Designing an antibody Fv against a copper-transporting P-type ATPase

A surface crowded with carboxylates is awkward to bind, because each one that is covered gives up water and needs a polar partner in return. This site on a copper-transporting P-type ATPase poses that problem: its loops are rich in aspartate and glutamate, with a phenylalanine, a methionine and a few basic residues nearby.

Target sequence: MKKTYKIEVDCANCANLMEDAARKTPGVASATVNFMTQKMNVEFEEGQDPGQVMKAVLKACRKVEPDCEIEL

Starting Fv: VH: QVQLVQSGAEVKKPGASVKVSCKAFGYTFTSYYMHWVRQAPGQGLEWVGWIIPRFGVTNYAQKFQGRVTMTRDTSISTAYMELSRLRSDDTAVYYCARSLTLKGILDIWGQGTMVTVSS VL: DIQMTQSPSSVSASVGDRVTIACRASESISDRLNWYQQRPGKAPQLLIYAASNLQSGVPSRFSGSGSGTDFTLTINSLQPEDFATYYCQQKANMRLTFGGGTKLEIK

This is the structural model for those sequences.
């Protein structure tokens, strides 16, 4: 299952760091963060609750950038 | 000198649209968010939304979703807010204000544009 | 959205007084709270950012404190030009929210 989320990122390297944080989160099969569109695309592992996984993704992103915001 | 200069006052009838402009001076327009904030007579400040001028990406307050459109022209360092299907309770002063990217700190404000919606 | 509650809604004070204005968030916002001053007929102006940092050009009689949910703005030795309305503001979930404002009237 794939979903797209709004995310605020203020540089290309910042987008890469958020993408990496999402990819390392349990329950995420794949993720991309596009700096120009301000979007995060997430593919979830089978049987995962997207809401719970995305709460974990946001937490992981905030360890890297405390001001990170994802519209859930 | 850093400043934001807005277009002049508007008088509109219910059902019409209004487009307010905000021209930036003295800084790199594409390095800051632009916000729109309104204030009805005798009332407090109400955030309408923001635009990222570099990319044209927008985010609107839920109340205005579907009625507001924020745009910009980077070649003339100008942001725009268009509000459609106006009603009398849209009567307000509309401010533009810039912020640092993720911080939401509104450090420079335009002078305001009075929009009056009356029958 | 996070709700911002300001108190009091208005206050009367004399020149030279110390005035404290409170702002409370419905959930923790860390130190991500800003204060603005709006004089009658004028655009708002930034006073304090990130709870306690004075914006350039703001007199030192203004100070901000707090973190989490409870924040205060303090004006030491109130001056006639401080007659204005004050707003707190936060950003969370990509959206901004202002408090309802506190009107400061000089006796």

All structures and outcomes here are computed predictions, and none has been checked by experiment. Binder residues are marked HC (heavy chain) or LC (light chain), and unmarked residues belong to the target. Numbering is sequential along each chain. Each variant is built on the incumbent, the best design so far, and its replacements carry forward only if it becomes the new incumbent.

1. The variant is HC F55R/N59I with LC A92N. HC F55 rests on target F35 and M36, HC N59 hydrogen-bonds to K6, and LC A92 grazes E69. Under these replacements, predicted binding is worse. No reliable pose emerges; losing the aromatic contact may contribute, but the effects cannot be separated.

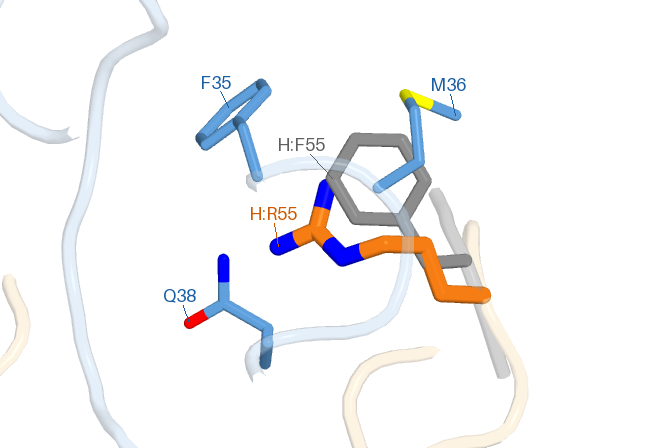
HC F55R, with the old side chain in gray, the new one in orange, and target F35, M36 and Q38 in blue. Each close-up shows one of several predicted models, with close polar atoms joined by dashes; a bond that most other predictions lack is treated as absent in the text.

2. LC A92H replaces the alanine that grazes target E69. Carrying it, the modelled complex appears about as stable as the incumbent. Histidine also just brushes E69, so its ring seems to add little.

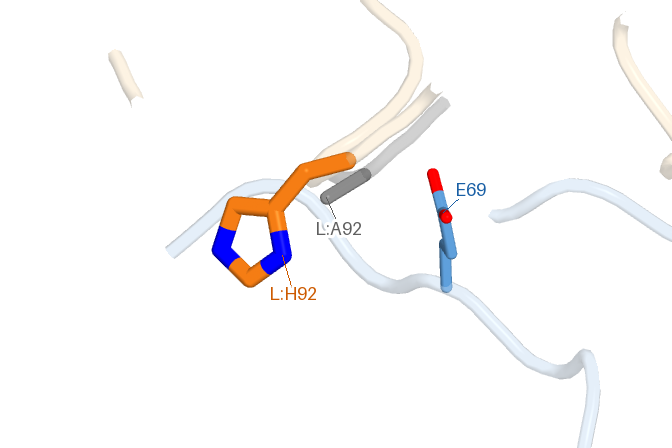
LC A92H beside target E69.

3. HC Y33K comes with LC D31N/A92G. HC Y33 lies against target E8 and hydrogen-bonds to it, LC D31 has no lasting contact, and LC A92 grazes E69. Introducing these replacements raises predicted affinity, and the variant becomes the incumbent. HC K33 lies against E8 in a salt bridge, while LC N31 and LC G92 brush D67 and E69 respectively. HC K103 and LC R32 close in on D67, the arginine adding a salt bridge, although HC T58 and HC N59 lose their hydrogen bonds to K6. Adding a cation and removing an anion plausibly suits this acidic surface, but the credit belongs to the set.

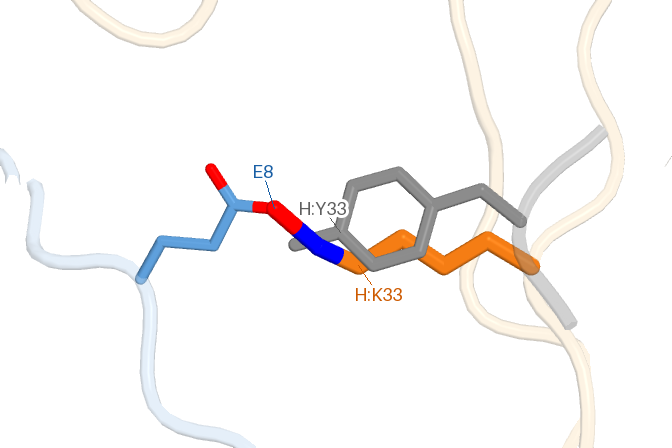
HC Y33K beside target E8.

4. HC I52L joins LC N31Q/G92S. HC I52 sits against target Q38, and the LC residues skim D67 and E69 respectively. Under this set, computed binding is essentially unaffected. Leucine keeps the Q38 contact, serine still skims E69, and glutamine has no steady partner. HC R54 gains contact with F35, while LC R32 loses its packing with D67 and its salt bridge to E69. Gains and losses may roughly cancel.

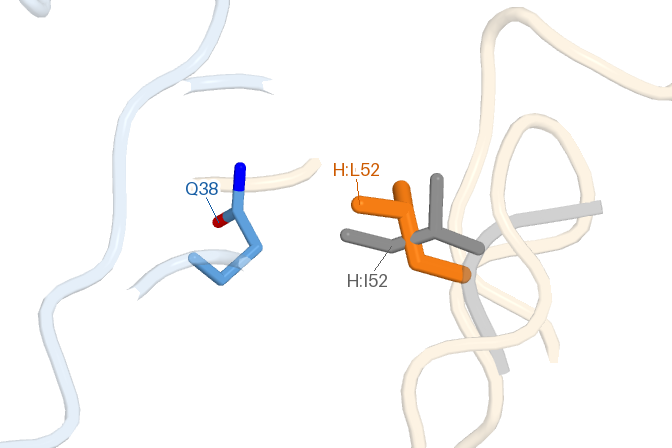
HC I52L beside target Q38.

5. HC N59P replaces an asparagine that now only brushes target K6. Carrying proline, the modelled complex appears less stable than the incumbent. The binder adopts a different pose, in which HC P59 has no lasting contact. Proline restricts the backbone and lacks an amide hydrogen, which may distort this end of CDR-H2.

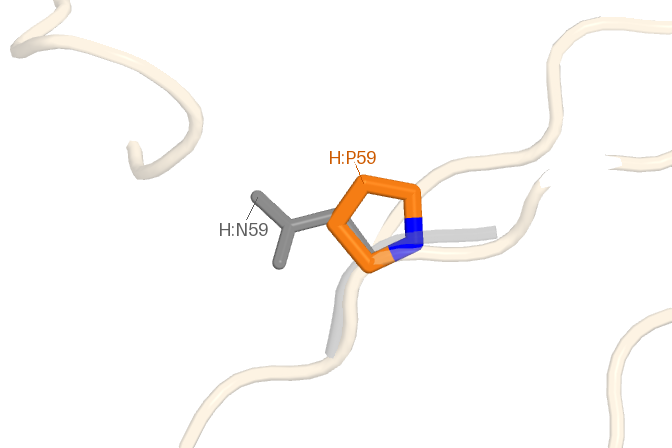
HC N59P, with the old binder laid onto the new pose and no target residue near enough to draw.

6. HC L102Y alters the CDR-H3 leucine nestled among target E8, D10, E65 and D67. Introducing tyrosine sharply lowers predicted affinity. No dependable pose is found, but the loss belongs to this replacement alone. Probably the long, rigid ring cannot fit where leucine does.

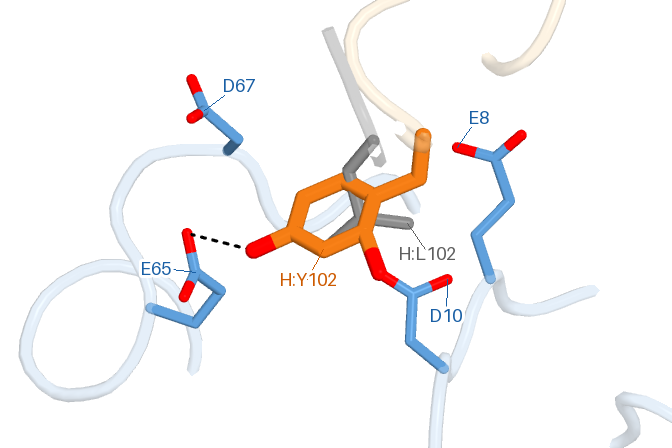
HC L102Y among target E8, D10, E65 and D67.

7. HC F55I/L100P/L102I changes the phenylalanine on target F35 and M36, a leucine grazing D10, and the leucine among the carboxylates. Under these replacements, predicted binding is far worse. The pose is uncertain. Proline could reshape CDR-H3, and isoleucine, which branches next to the backbone, could fit poorly at either of its positions.

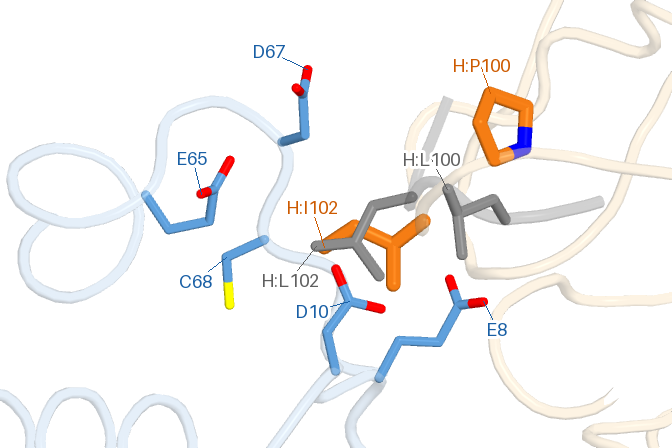
HC L100P/L102I with target E8, D10, E65, D67 and C68.

8. HC F55K/N59E is paired with LC N93R. HC F55 covers target F35 and M36, HC N59 brushes K6, and LC N93 has a backbone hydrogen bond with E69. Carrying these charges, the modelled complex appears much less stable than the incumbent. No trustworthy pose is available to explain why, though the result suggests that extra positive charge is not enough in itself.

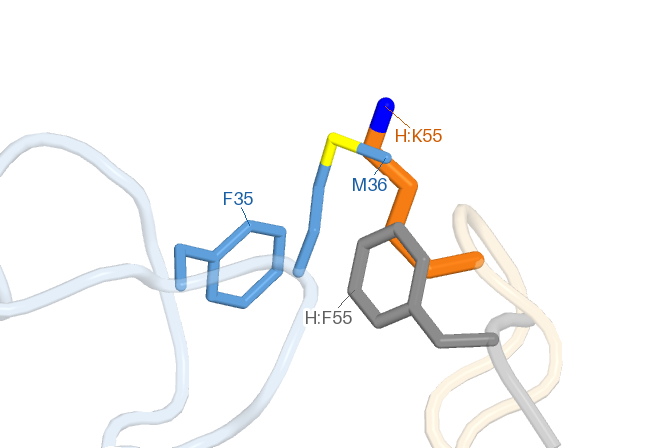
HC F55K beside target F35 and M36.

9. HC F55Y/T101K replaces the ring on target F35 and M36 and a threonine that skims D10. Introducing the pair keeps predicted affinity about level. Tyrosine holds F35 but not M36, and lysine only brushes E8 and D10, without a salt bridge. HC N59 regains its hydrogen bond to K6, perhaps offsetting packing lost elsewhere at T37, Q38 and D67.

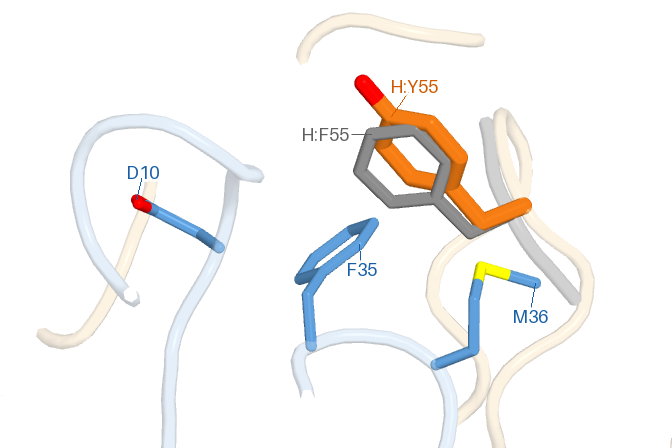
HC F55Y with target D10, F35 and M36, the old binder laid onto the new pose.

10. HC F55Y now accompanies LC K91R. The phenylalanine contacts target F35 and M36, and the lysine forms salt bridges with E8 and E69. Under this pair, computed binding is worse. The pose cannot be placed with confidence. Since tyrosine is tolerated in variant 9, suspicion falls on arginine, whose broad, flat head may not fit where the compact ammonium group does.

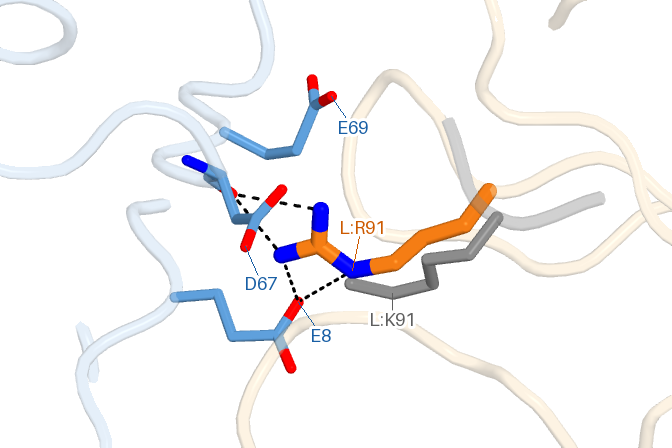
LC K91R near target E8, D67 and E69.

11. HC N59W replaces the asparagine that brushes target K6. Carrying tryptophan, the modelled complex appears more stable than the incumbent, and this variant takes its place. The indole lies against Q38, and HC K33 gains a salt bridge to D10. A broad ring probably supplies packing that asparagine cannot.

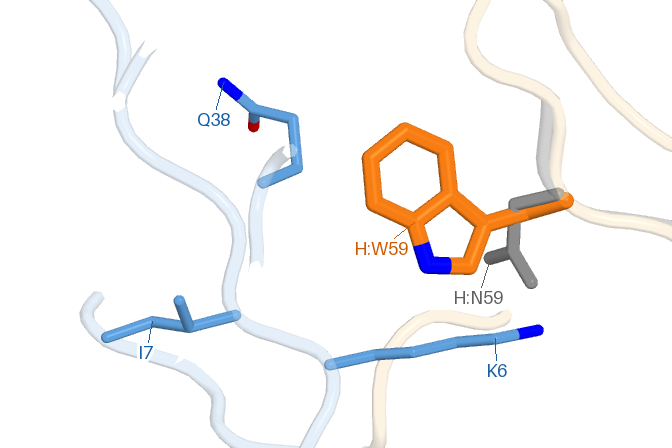
HC N59W with target K6, I7 and Q38.

12. HC V57Y is combined with LC N93H. The valine rests on target T37 and Q38, and the asparagine has a backbone hydrogen bond with E69. Introducing both greatly lowers predicted affinity. The pose shifts, putting tyrosine on C11 and histidine on Q38, while HC W50 leaves E8 and HC I52 leaves Q38. One or both rings may be too bulky for the earlier arrangement.

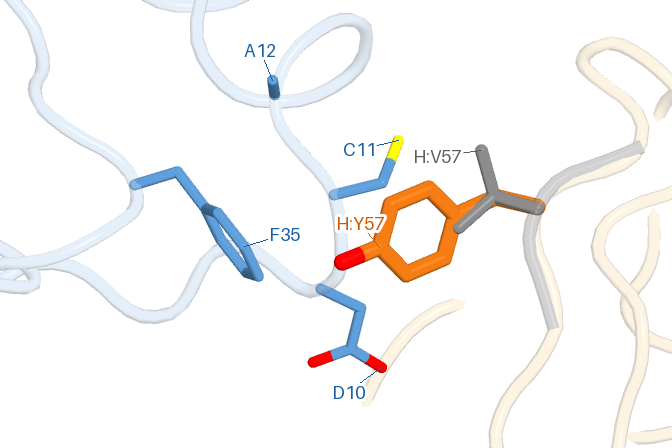
HC V57Y with target D10, C11, A12 and F35, the old binder laid onto the new pose.

13. HC F55Y/W59N comes with LC G92Y. HC F55 contacts target F35 and M36, HC W59 lies on Q38, and LC G92 grazes E69. Under these replacements, predicted binding is far worse. HC Y55 keeps only F35, HC N59 hydrogen-bonds to K6, and LC Y92 skims R62 and E69. HC I52 and HC V57 change partners, and HC K103 loses its salt bridge to D67. Giving up tryptophan likely explains part of the loss, and the rearrangement may add to it.

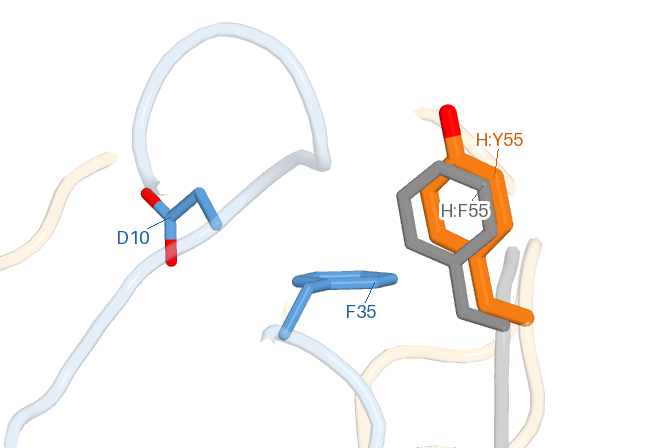
HC F55Y with target D10 and F35, the old binder laid onto the new pose.

14. HC T101G joins LC N53T. The HC threonine brushes target D10, and the LC asparagine has no steady contact. Carrying both replacements, the modelled complex appears more stable, and this variant becomes the incumbent. HC G101 merely grazes E8 and D10, and LC T53 has no lasting partner, so the contacts do not explain the gain. Glycine might let CDR-H3 settle more comfortably.

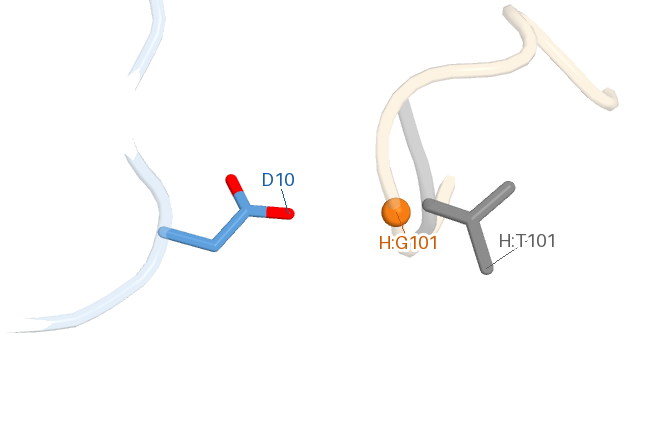
HC T101G beside target D10.

15. HC T58Q replaces a threonine with no lasting target contact. Introducing glutamine leaves predicted affinity about the same. It just reaches K6, probably too lightly to matter.

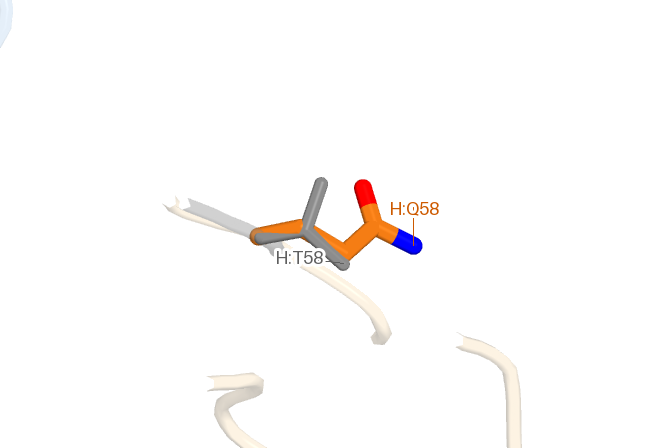
HC T58Q, with no target residue near enough to draw.

16. HC W59N is paired with LC M94L. In this incumbent the tryptophan rests on target K6, while the methionine lies along K6, I7, E8 and E69 and has a backbone hydrogen bond with E69. Under this pair, computed binding is far worse. HC N59 has no steady contact, and LC L94 sits on D10 and F35 instead. HC W50 loses its packing with E8, as does LC R32 with D67. Removing both side chains from around K6 may unseat the binder, though their shares are unknown.

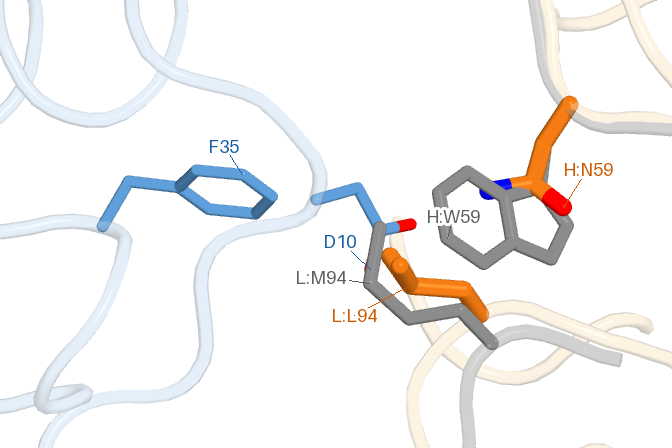
LC M94L and HC W59N with target D10 and F35, the old binder laid onto the new pose.

The best design overall is variant 14, which carries HC Y33K/N59W/T101G and LC D31N/N53T/A92G. It is predicted to bind far better than the starting Fv, and its interface is modelled with confidence.

Final Fv: VH: QVQLVQSGAEVKKPGASVKVSCKAFGYTFTSYKMHWVRQAPGQGLEWVGWIIPRFGVTWYAQKFQGRVTMTRDTSISTAYMELSRLRSDDTAVYYCARSLGLKGILDIWGQGTMVTVSS VL: DIQMTQSPSSVSASVGDRVTIACRASESISNRLNWYQQRPGKAPQLLIYAASTLQSGVPSRFSGSGSGTDFTLTINSLQPEDFATYYCQQKGNMRLTFGGGTKLEIK

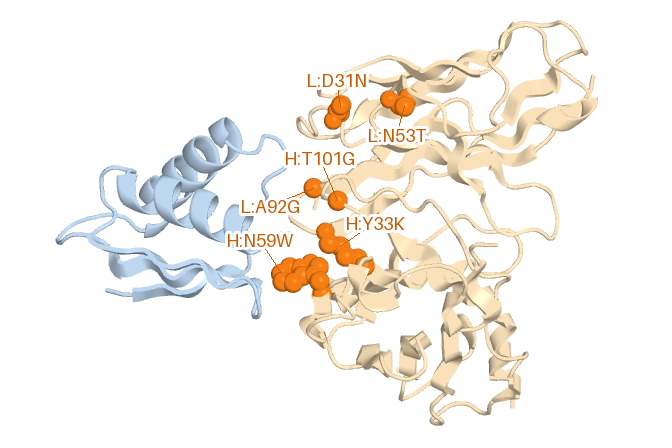
The whole final complex, with the target in pale blue, the binder in pale orange, and side chains that differ from the start as orange spheres.

The predictions favor cations placed where they can pair with the target's carboxylates: HC K33 with E8 and D10, HC K103 with D67, LC R32 with D67 and E69, LC K91 with E8 and E69, and LC R95 with E71. They also favor well-fitted nonpolar side chains. Single replacements support leucine at HC 102, among the acidic loops, and tryptophan at HC 59, near K6 and Q38. The remaining packing comes largely from HC W50 on E8, HC F55 on F35 and M36, HC I52 and HC V57 around Q38, and LC M94 between K6 and E69. Glycine at HC 101 and LC 92 appears suitable, although neither is tested alone.

The clearest things to avoid, on these predictions, are tyrosine at HC 102 and proline at HC 59. Because they occur only in combinations, the case is less certain against a cation at HC 55, rings at HC 57 or LC 93, proline at HC 100, and the seemingly conservative HC L102I, LC K91R and LC M94L.